User: A tyrosine on one of the target's helices lies against the middle helix of my 78-residue minibinder. The target is a YdeI/OmpD-associated family protein from Bacteroidota.

Target: MIVDKGKQQVEKLPKNKGGYFYLTVDAAIVEKLPEKKKTRLICTLDDKLVLRCGLNHMGNGNYFIIISGKHMKTLNREPGNIVQYTIETDPDPLGVEIPEVLEALLAQDDEAKKRFDAFTPGKKRTLIYSIARIKDIDKQVQTAISILNGTHSLYKR

Starting binder: MNIVDRVILRLWKKFEGSDDESWDILAQFVKNLGEGVEEVEESGVDEEVEEEKIEEIIENGLALPRWQLEMLEKARRQ

Structure prediction before any mutation:
């Protein structure tokens, strides 16, 4: 379901707030969302780049969506440039694709499955993002198991 | 293990015991951290120099999570 559509300048946060590129989402729009600030979203930029994303609080009561430097390069845009955007709710409450390797692990290992299911959505997303970039399948599996078993502190204190 | 992996694992330890909103703030940082680093092969770089790089990435990268966590705490105080 589309919840906002328009044109907006892409801005950049100051360095002391991370320096990320962003689009603002008005508080009035967020208040109408099914999970409010926790609602997972799909943002389409310039009718060609699709982002699955969440909301961050801006401090002035509004919210924002982060746009990565890689995405800005793909869009051929710089801060201050106007982009066309469409924001809609993501039907998947997790809002992130589970890697195939992780799905296979969870299907075969009951203890890993129990631990993953006990994770809250934010922690699940953190796990998925932590491993999705790992190209070596065995390393991806090993990292996922370490995190799920609570041995992510592989370096003892 | 490359630098990004080391940063991520340290952050998992730092956020141990955190609530869901805190983890979700970390998730967005972790998502964007990987996109800022292209293919990286481990090199013969000194371990001490590499450790300084990791600490720098963490300190600079935590600005957004720190800001968002501070705002979350203020909202909860009512």
């Amino acid at each position: 379901m589309i919840v906002d559509k328009g044109k907006q300048q892409v801005e950049k946060l100051p360095k002391n707030k991370g320096g990320y590129f962003y689009l603002t989402v008005d508080a009035a729009i967020v208040e109408k969302l099914p999970e409010k600030k926790k609602t997972r979203l799909i943002c389409t930029l310039d009718d060609k780049l699709v982002l699955r994303c969440g909301l961050n609080h801006m401090g002035n009561g509004n919210y924002f969506i982060i746009i990565s430097g890689k995405h800005m390069k793909t869009l051929n845009r710089e801060p201050g440039n106007i982009v066309q955007y469409t924001i809609e709710t993501d039907p998947d409450p997790l809002g992130v694709e589970i890697p195939e390797v992780l799905e296979a692990l969870l299907a075969q290992d009951d203890e890993a499955k129990k631990r993953f299911d006990a994770f809250t959505p934010g922690k699940k997303r953190t796990l998925i993002y932590s491993i999705a970039r790992i190209k070596d399948i065995d390393k991806q599996v090993q990292t996922a198991i370490s995190i799920l078993n609570g041995t992510h502190s592989l370096y003892k204190r | 293990m490359n630098i990004v992996d080391r940063v991520i694992l340290r952050l998992w330890k730092k956020f141990e015991g955190s609530d869901d909103e805190s983890w979700d703030i970390l998730a967005q940082f972790v998502k964007n951290l990987g996109e800022g680093v292209e293919e990286v092969e481990e090199s013969g770089v000194d371990e001490e120099v590499e450790e300084e790089k990791i600490e720098e990435i963490i300190e600079n990268g935590l600005a957004l999570p720190r800001w968002q966590l501070e705002m979350l705490e203020k909202a909860r105080r009512q």

How do they fit together?

Model: Every structure and binding outcome discussed here is a computed prediction, not a measurement. That tyrosine, Y129, meets A27, V30 and K31 of binder helix 2. From helix 1, W12 nestles among target F119, K123, T126, L127, I147 and H152. From helix 3, W67 rests against target L13, K17, M58 and F64.

User: Taking that as the working design, what do N2D, near the N-terminus, and E35Q, in helix 2, do?

Model: Predicted binding stays about the same. D2 forms a salt bridge with target R133, while Q35 loses the hydrogen bond to target S68. The effects may cancel, or both may be small. Edits carry forward only with a predicted gain.

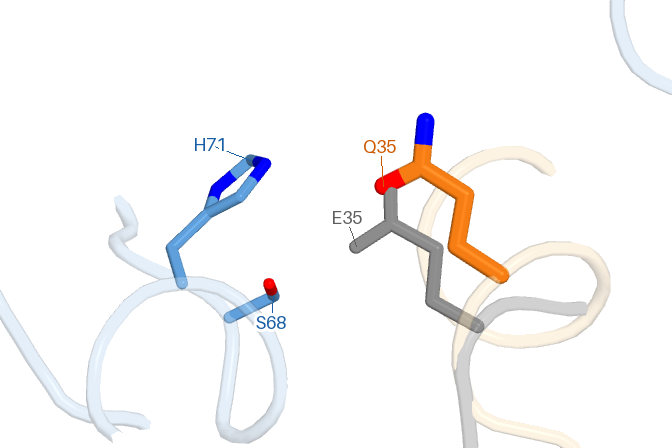
E35Q beside target S68 and H71, with the old side chain gray, the new one orange and target residues blue. Only one of the repeated predictions is pictured each time, with dashes for its possible hydrogen bonds; the discussion ignores those that don't recur across predictions.

User: What about G34D in helix 2?

Model: The predicted effect is neutral. Glycine hardly reaches target R133, whereas aspartate pairs with its charge. Binder D5 already engages that arginine, so another acid may add little.

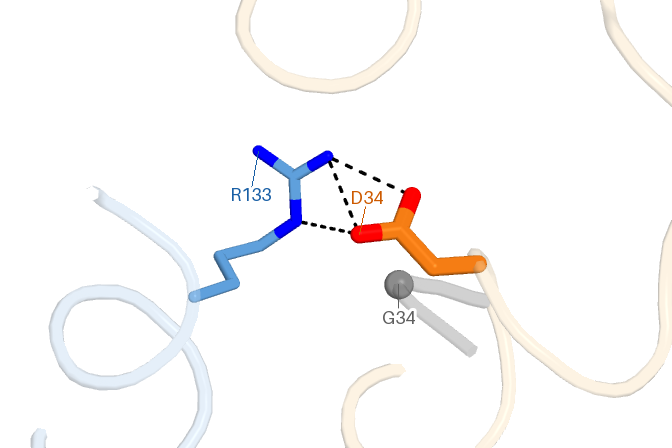
G34D with target R133.

User: And A63D in helix 3?

Model: The modelled interaction is essentially unchanged. Alanine rests against target K17, while aspartate only grazes target K15 and G18, forming no salt bridge despite the nearby lysines.

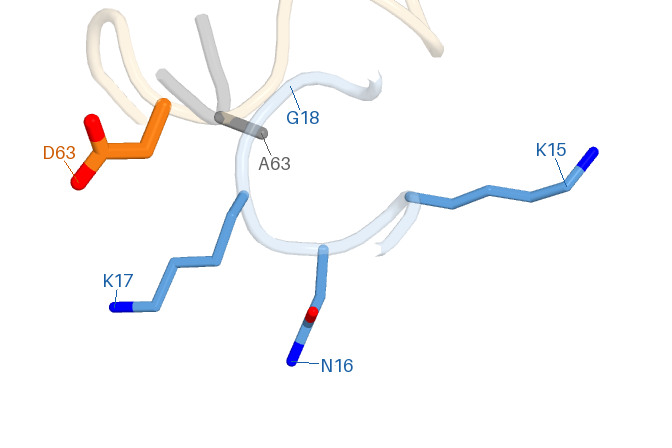
A63D beside target K15, N16, K17 and G18.

User: How does A63T fare?

Model: There is no clear predicted change. Threonine merely brushes the target loop from N16 to G18, loosening alanine's contact. Elsewhere, binder L9 meets target L154.

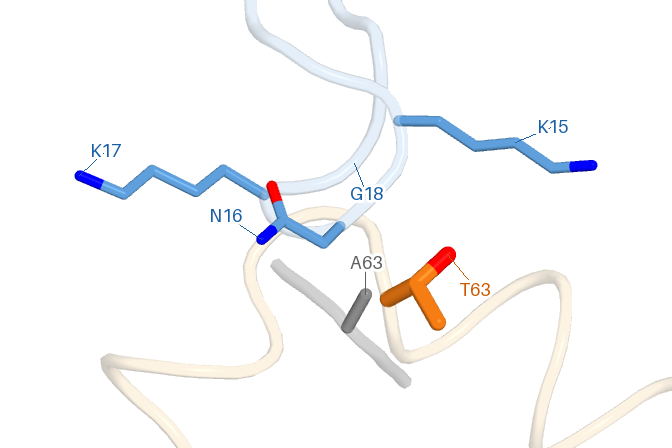
A63T beside target K15 through G18.

User: Suppose Q28N and V30I in helix 2 accompany A63L.

Model: This variant is predicted to bind about equally well. N28 gains a hydrogen bond to target N56, I30 keeps target Y129 but leaves S130, and L63 only skims the target's K17 loop. Gains and losses may balance.

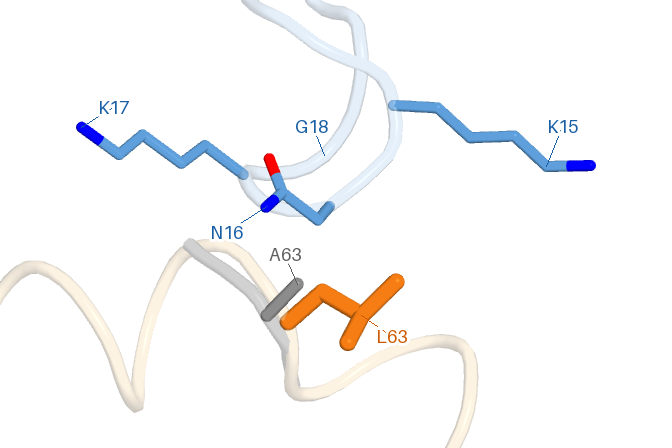
A63L near target K15 through G18.

User: What does F29I do in helix 2?

Model: Predicted binding holds level. Both side chains scarcely reach target Y20, suggesting that the binder's aromatic ring contributes little there.

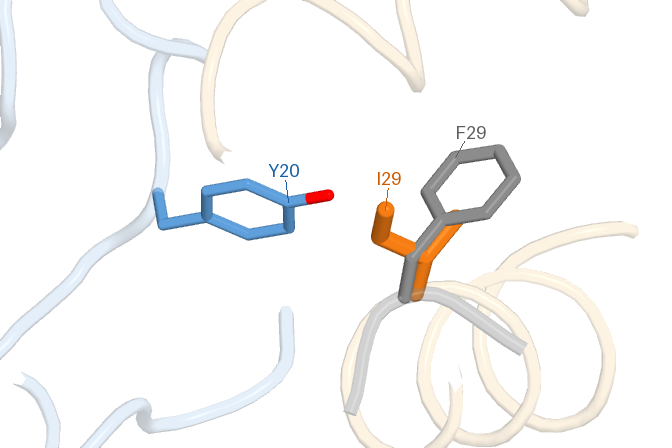
F29I with target Y20.

User: And D24H, A27F and K31Y, all in helix 2?

Model: Predicted binding is far weaker. Originally, D24 forms a salt bridge with target R125, A27 fits against target R125, T126 and Y129, and K31 hydrogen-bonds to the backbone of target R52. The variant cannot be placed reliably, so its contacts are unknown. Lost charge pairing and crowding by aromatic rings are plausible causes.

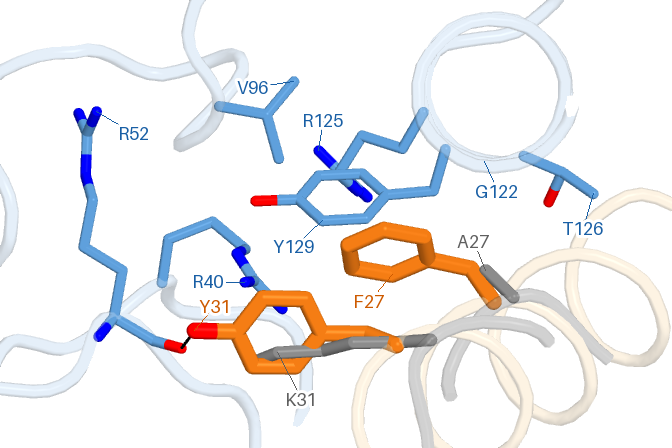
A27F and K31Y with target residues including R52, R125, T126 and Y129.

User: What about D24L with A63V and Q68T in helix 3?

Model: The predicted loss is large, and the binding arrangement is uncertain. Leucine cannot pair with the charge of target R125, and threonine may be too short for Q68's hydrogen bond to the backbone of target H57. No single edit can be blamed.

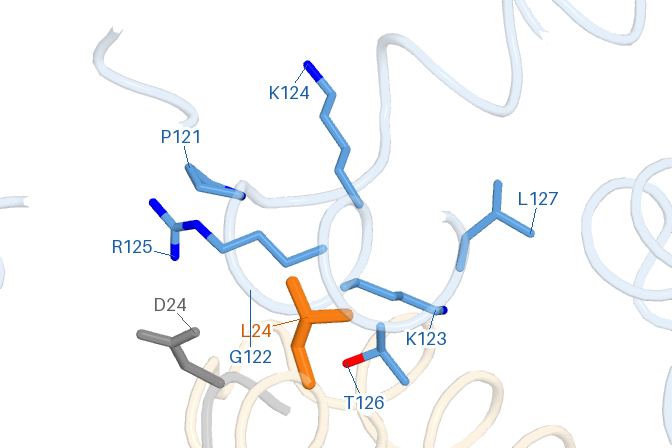
D24L, laid onto the working design's pose, beside target P121 through L127.

User: How do D24E and V30N compare?

Model: The modelled interaction gets much weaker. E24 retains the salt bridge to target R125. N30 still touches target Y129 and adds hydrogen bonds to target S130 and the T126 backbone. Burying an amide in place of valine may cost more than those bonds repay, though the longer glutamate could also matter.

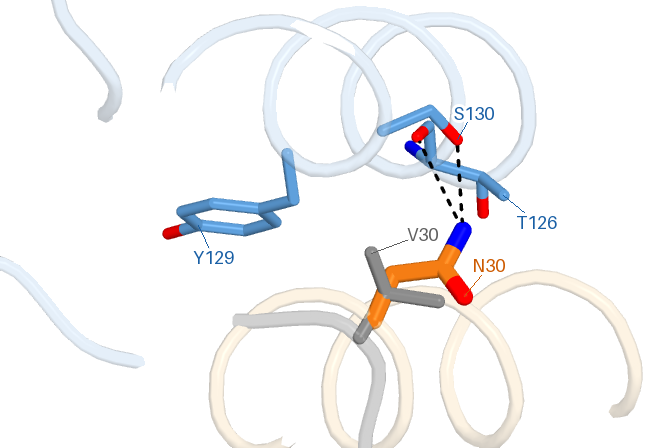
V30N with target T126, Y129 and S130.

User: What follows from L26N and K31I in helix 2?

Model: The variant is predicted to bind more weakly. N26 gives up leucine's contact with target T126. I31 stays against target Y129 but has no amino group to offer the R52 backbone. Binder D24 and A27 also lose contacts, suggesting a less well seated helix.

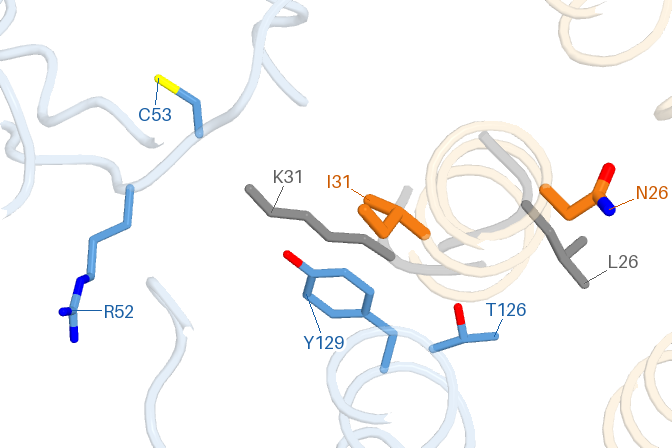
K31I and L26N with target R52, C53, T126 and Y129.

User: And the loop edit E16D with K31Q and E35Y?

Model: The predicted effect is strongly negative. D16 loses a marginal contact with target H152, Q31 drops the bond to target R52, and Y35 leans on target S68 and K70 without glutamate's hydrogen bond. Binder W12 also parts from target F119. These losses may add up.

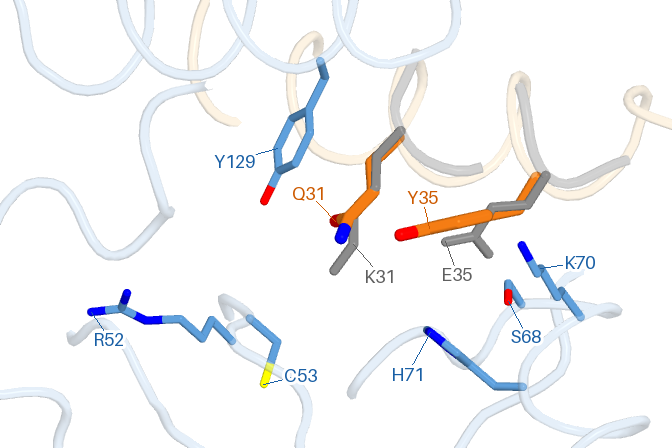
E35Y and K31Q with target residues including R52, S68, K70 and Y129.

User: What about V4T in helix 1 with M71E and A75E in helix 3?

Model: Predicted binding is stronger, and this becomes the working design. T4 touches target R133 as valine does, and E71 keeps target H57 and G59 but loses M58. Where alanine has no lasting contact, E75 forms a salt bridge with target K37. That pairing is a plausible cause, although no variant isolates it.

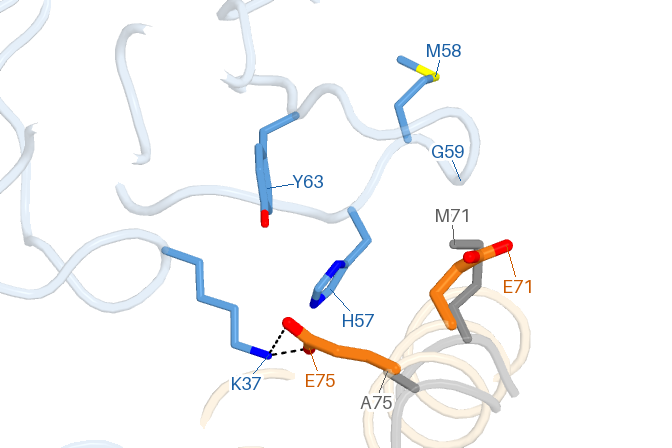
M71E and A75E with target residues including K37, H57, M58 and G59.

User: How do V30K and A63T fare on that background?

Model: They bring a predicted loss. K30 adds target T126 to valine's contacts, and T63 settles against target N16 through G18. However, binder D5 and I8 lose their hold on target R133, and W12 loses its hydrogen bond to target S130. A long, charged residue at position 30 may disturb helix 1.

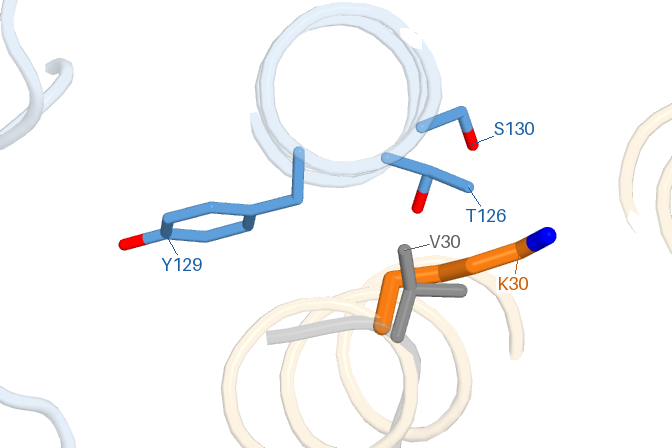
V30K with target T126, Y129 and S130.

User: And V45L, in a loop, with A63I?

Model: The variant is predicted to bind more tightly, so both edits carry forward. I63 lies against target N16, K17 and G18, while position 45 has no lasting target contact either way. Isoleucine's branched, nonpolar shape may suit that loop, but L45 could contribute indirectly.

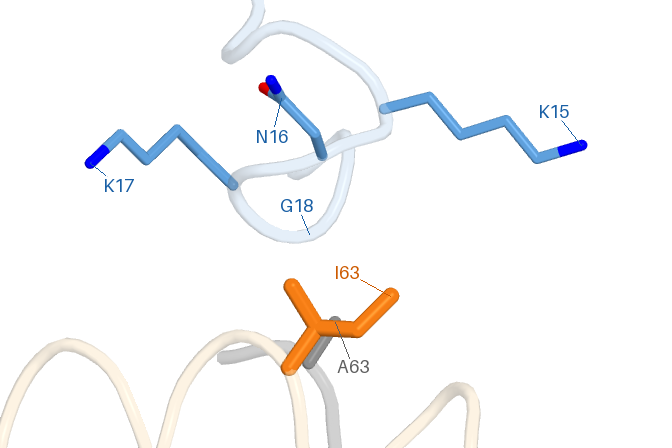
A63I beside target K15 through G18.

User: What do T4S and I8V in helix 1 do with E21Q in helix 2?

Model: The modelled interaction gets weaker. The smaller S4 and V8 withdraw from target R133, which also loses its salt bridge with binder D5. Q21 still touches target K38 but lacks the charge that pairs with it in the working design. Either region could be responsible.

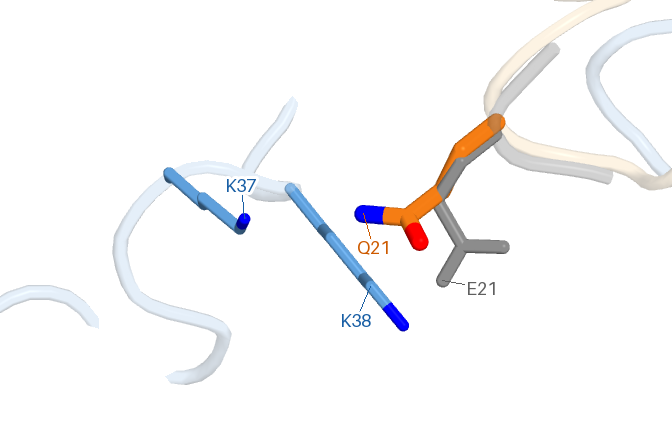
E21Q with target K37 and K38.

User: What about E35Q alone?

Model: The predicted effect is negative. Glutamine loses contact with target S68, and binder D5 and I8 lose interactions with target R133. The acid may suit this basic surface. The earlier neutral outcome includes N2D, which may compensate, and comes from a different background.

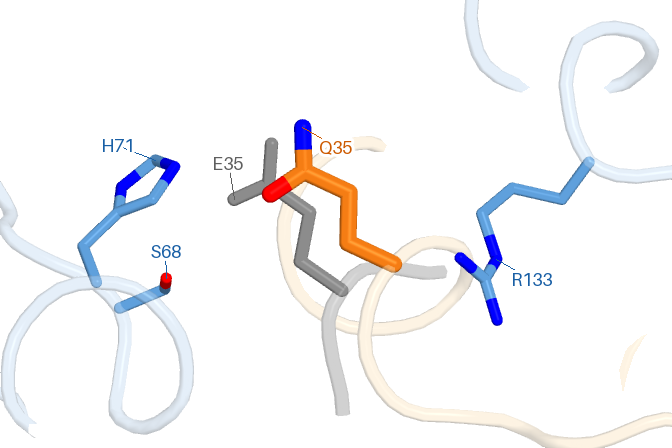
E35Q with target S68, H71 and R133.

User: And the loop edit D46S?

Model: It gives a predicted gain and joins the working design. Neither side chain holds a target contact. Elsewhere, binder E39 gains a salt bridge with target K73, while E21 loses its bridge with target K38. The contacts do not clearly explain the outcome.

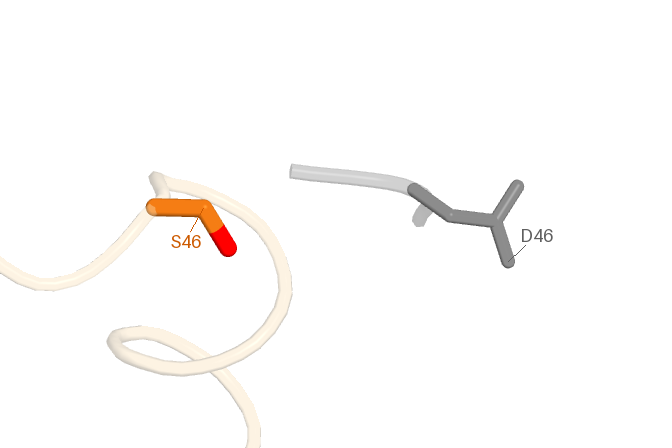
D46S, with the old binder laid onto the new pose and no target residue close enough to draw.

User: Which design is best overall?

Model: The one carrying V4T, V45L, D46S, A63I, M71E and A75E, whose predicted binding is far stronger than at the start, with a confidently modelled interface.

Final binder: MNITDRVILRLWKKFEGSDDESWDILAQFVKNLGEGVEEVEESGLSEEVEEEKIEEIIENGLILPRWQLEELEKERRQ

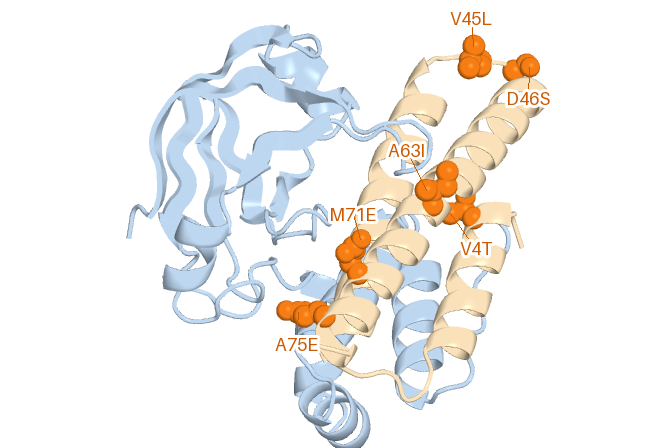
The final complex, with the target pale blue, the binder pale orange and changed side chains as orange spheres.

User: What does this target want from a binder?

Model: The predictions favor a nonpolar core ringed by acids. Binder W12 and W23 meet the target helix bearing T126, and W67 covers the patch around target M58, although no variant tests these tryptophans. Along helix 2, the favored pattern is nonpolar L26 and V30, small A27, and K31 reaching the backbone of target R52. Isoleucine appears to suit position 63.

Around that core, binder D5 pairs with target R133 and K139, D24 with target R125, E21 and E75 with target K37, and E39 with target K73. Keeping E35 is also favored, but extra acids at 34 or 63 bring no predicted gain.

The predictions argue against polar residues at 26 or 30, bulk at 27, smaller side chains at 4 and 8, replacing K31, and removing the charge at 21 or 24. Those cautions come from combined edits, so each position's share remains uncertain.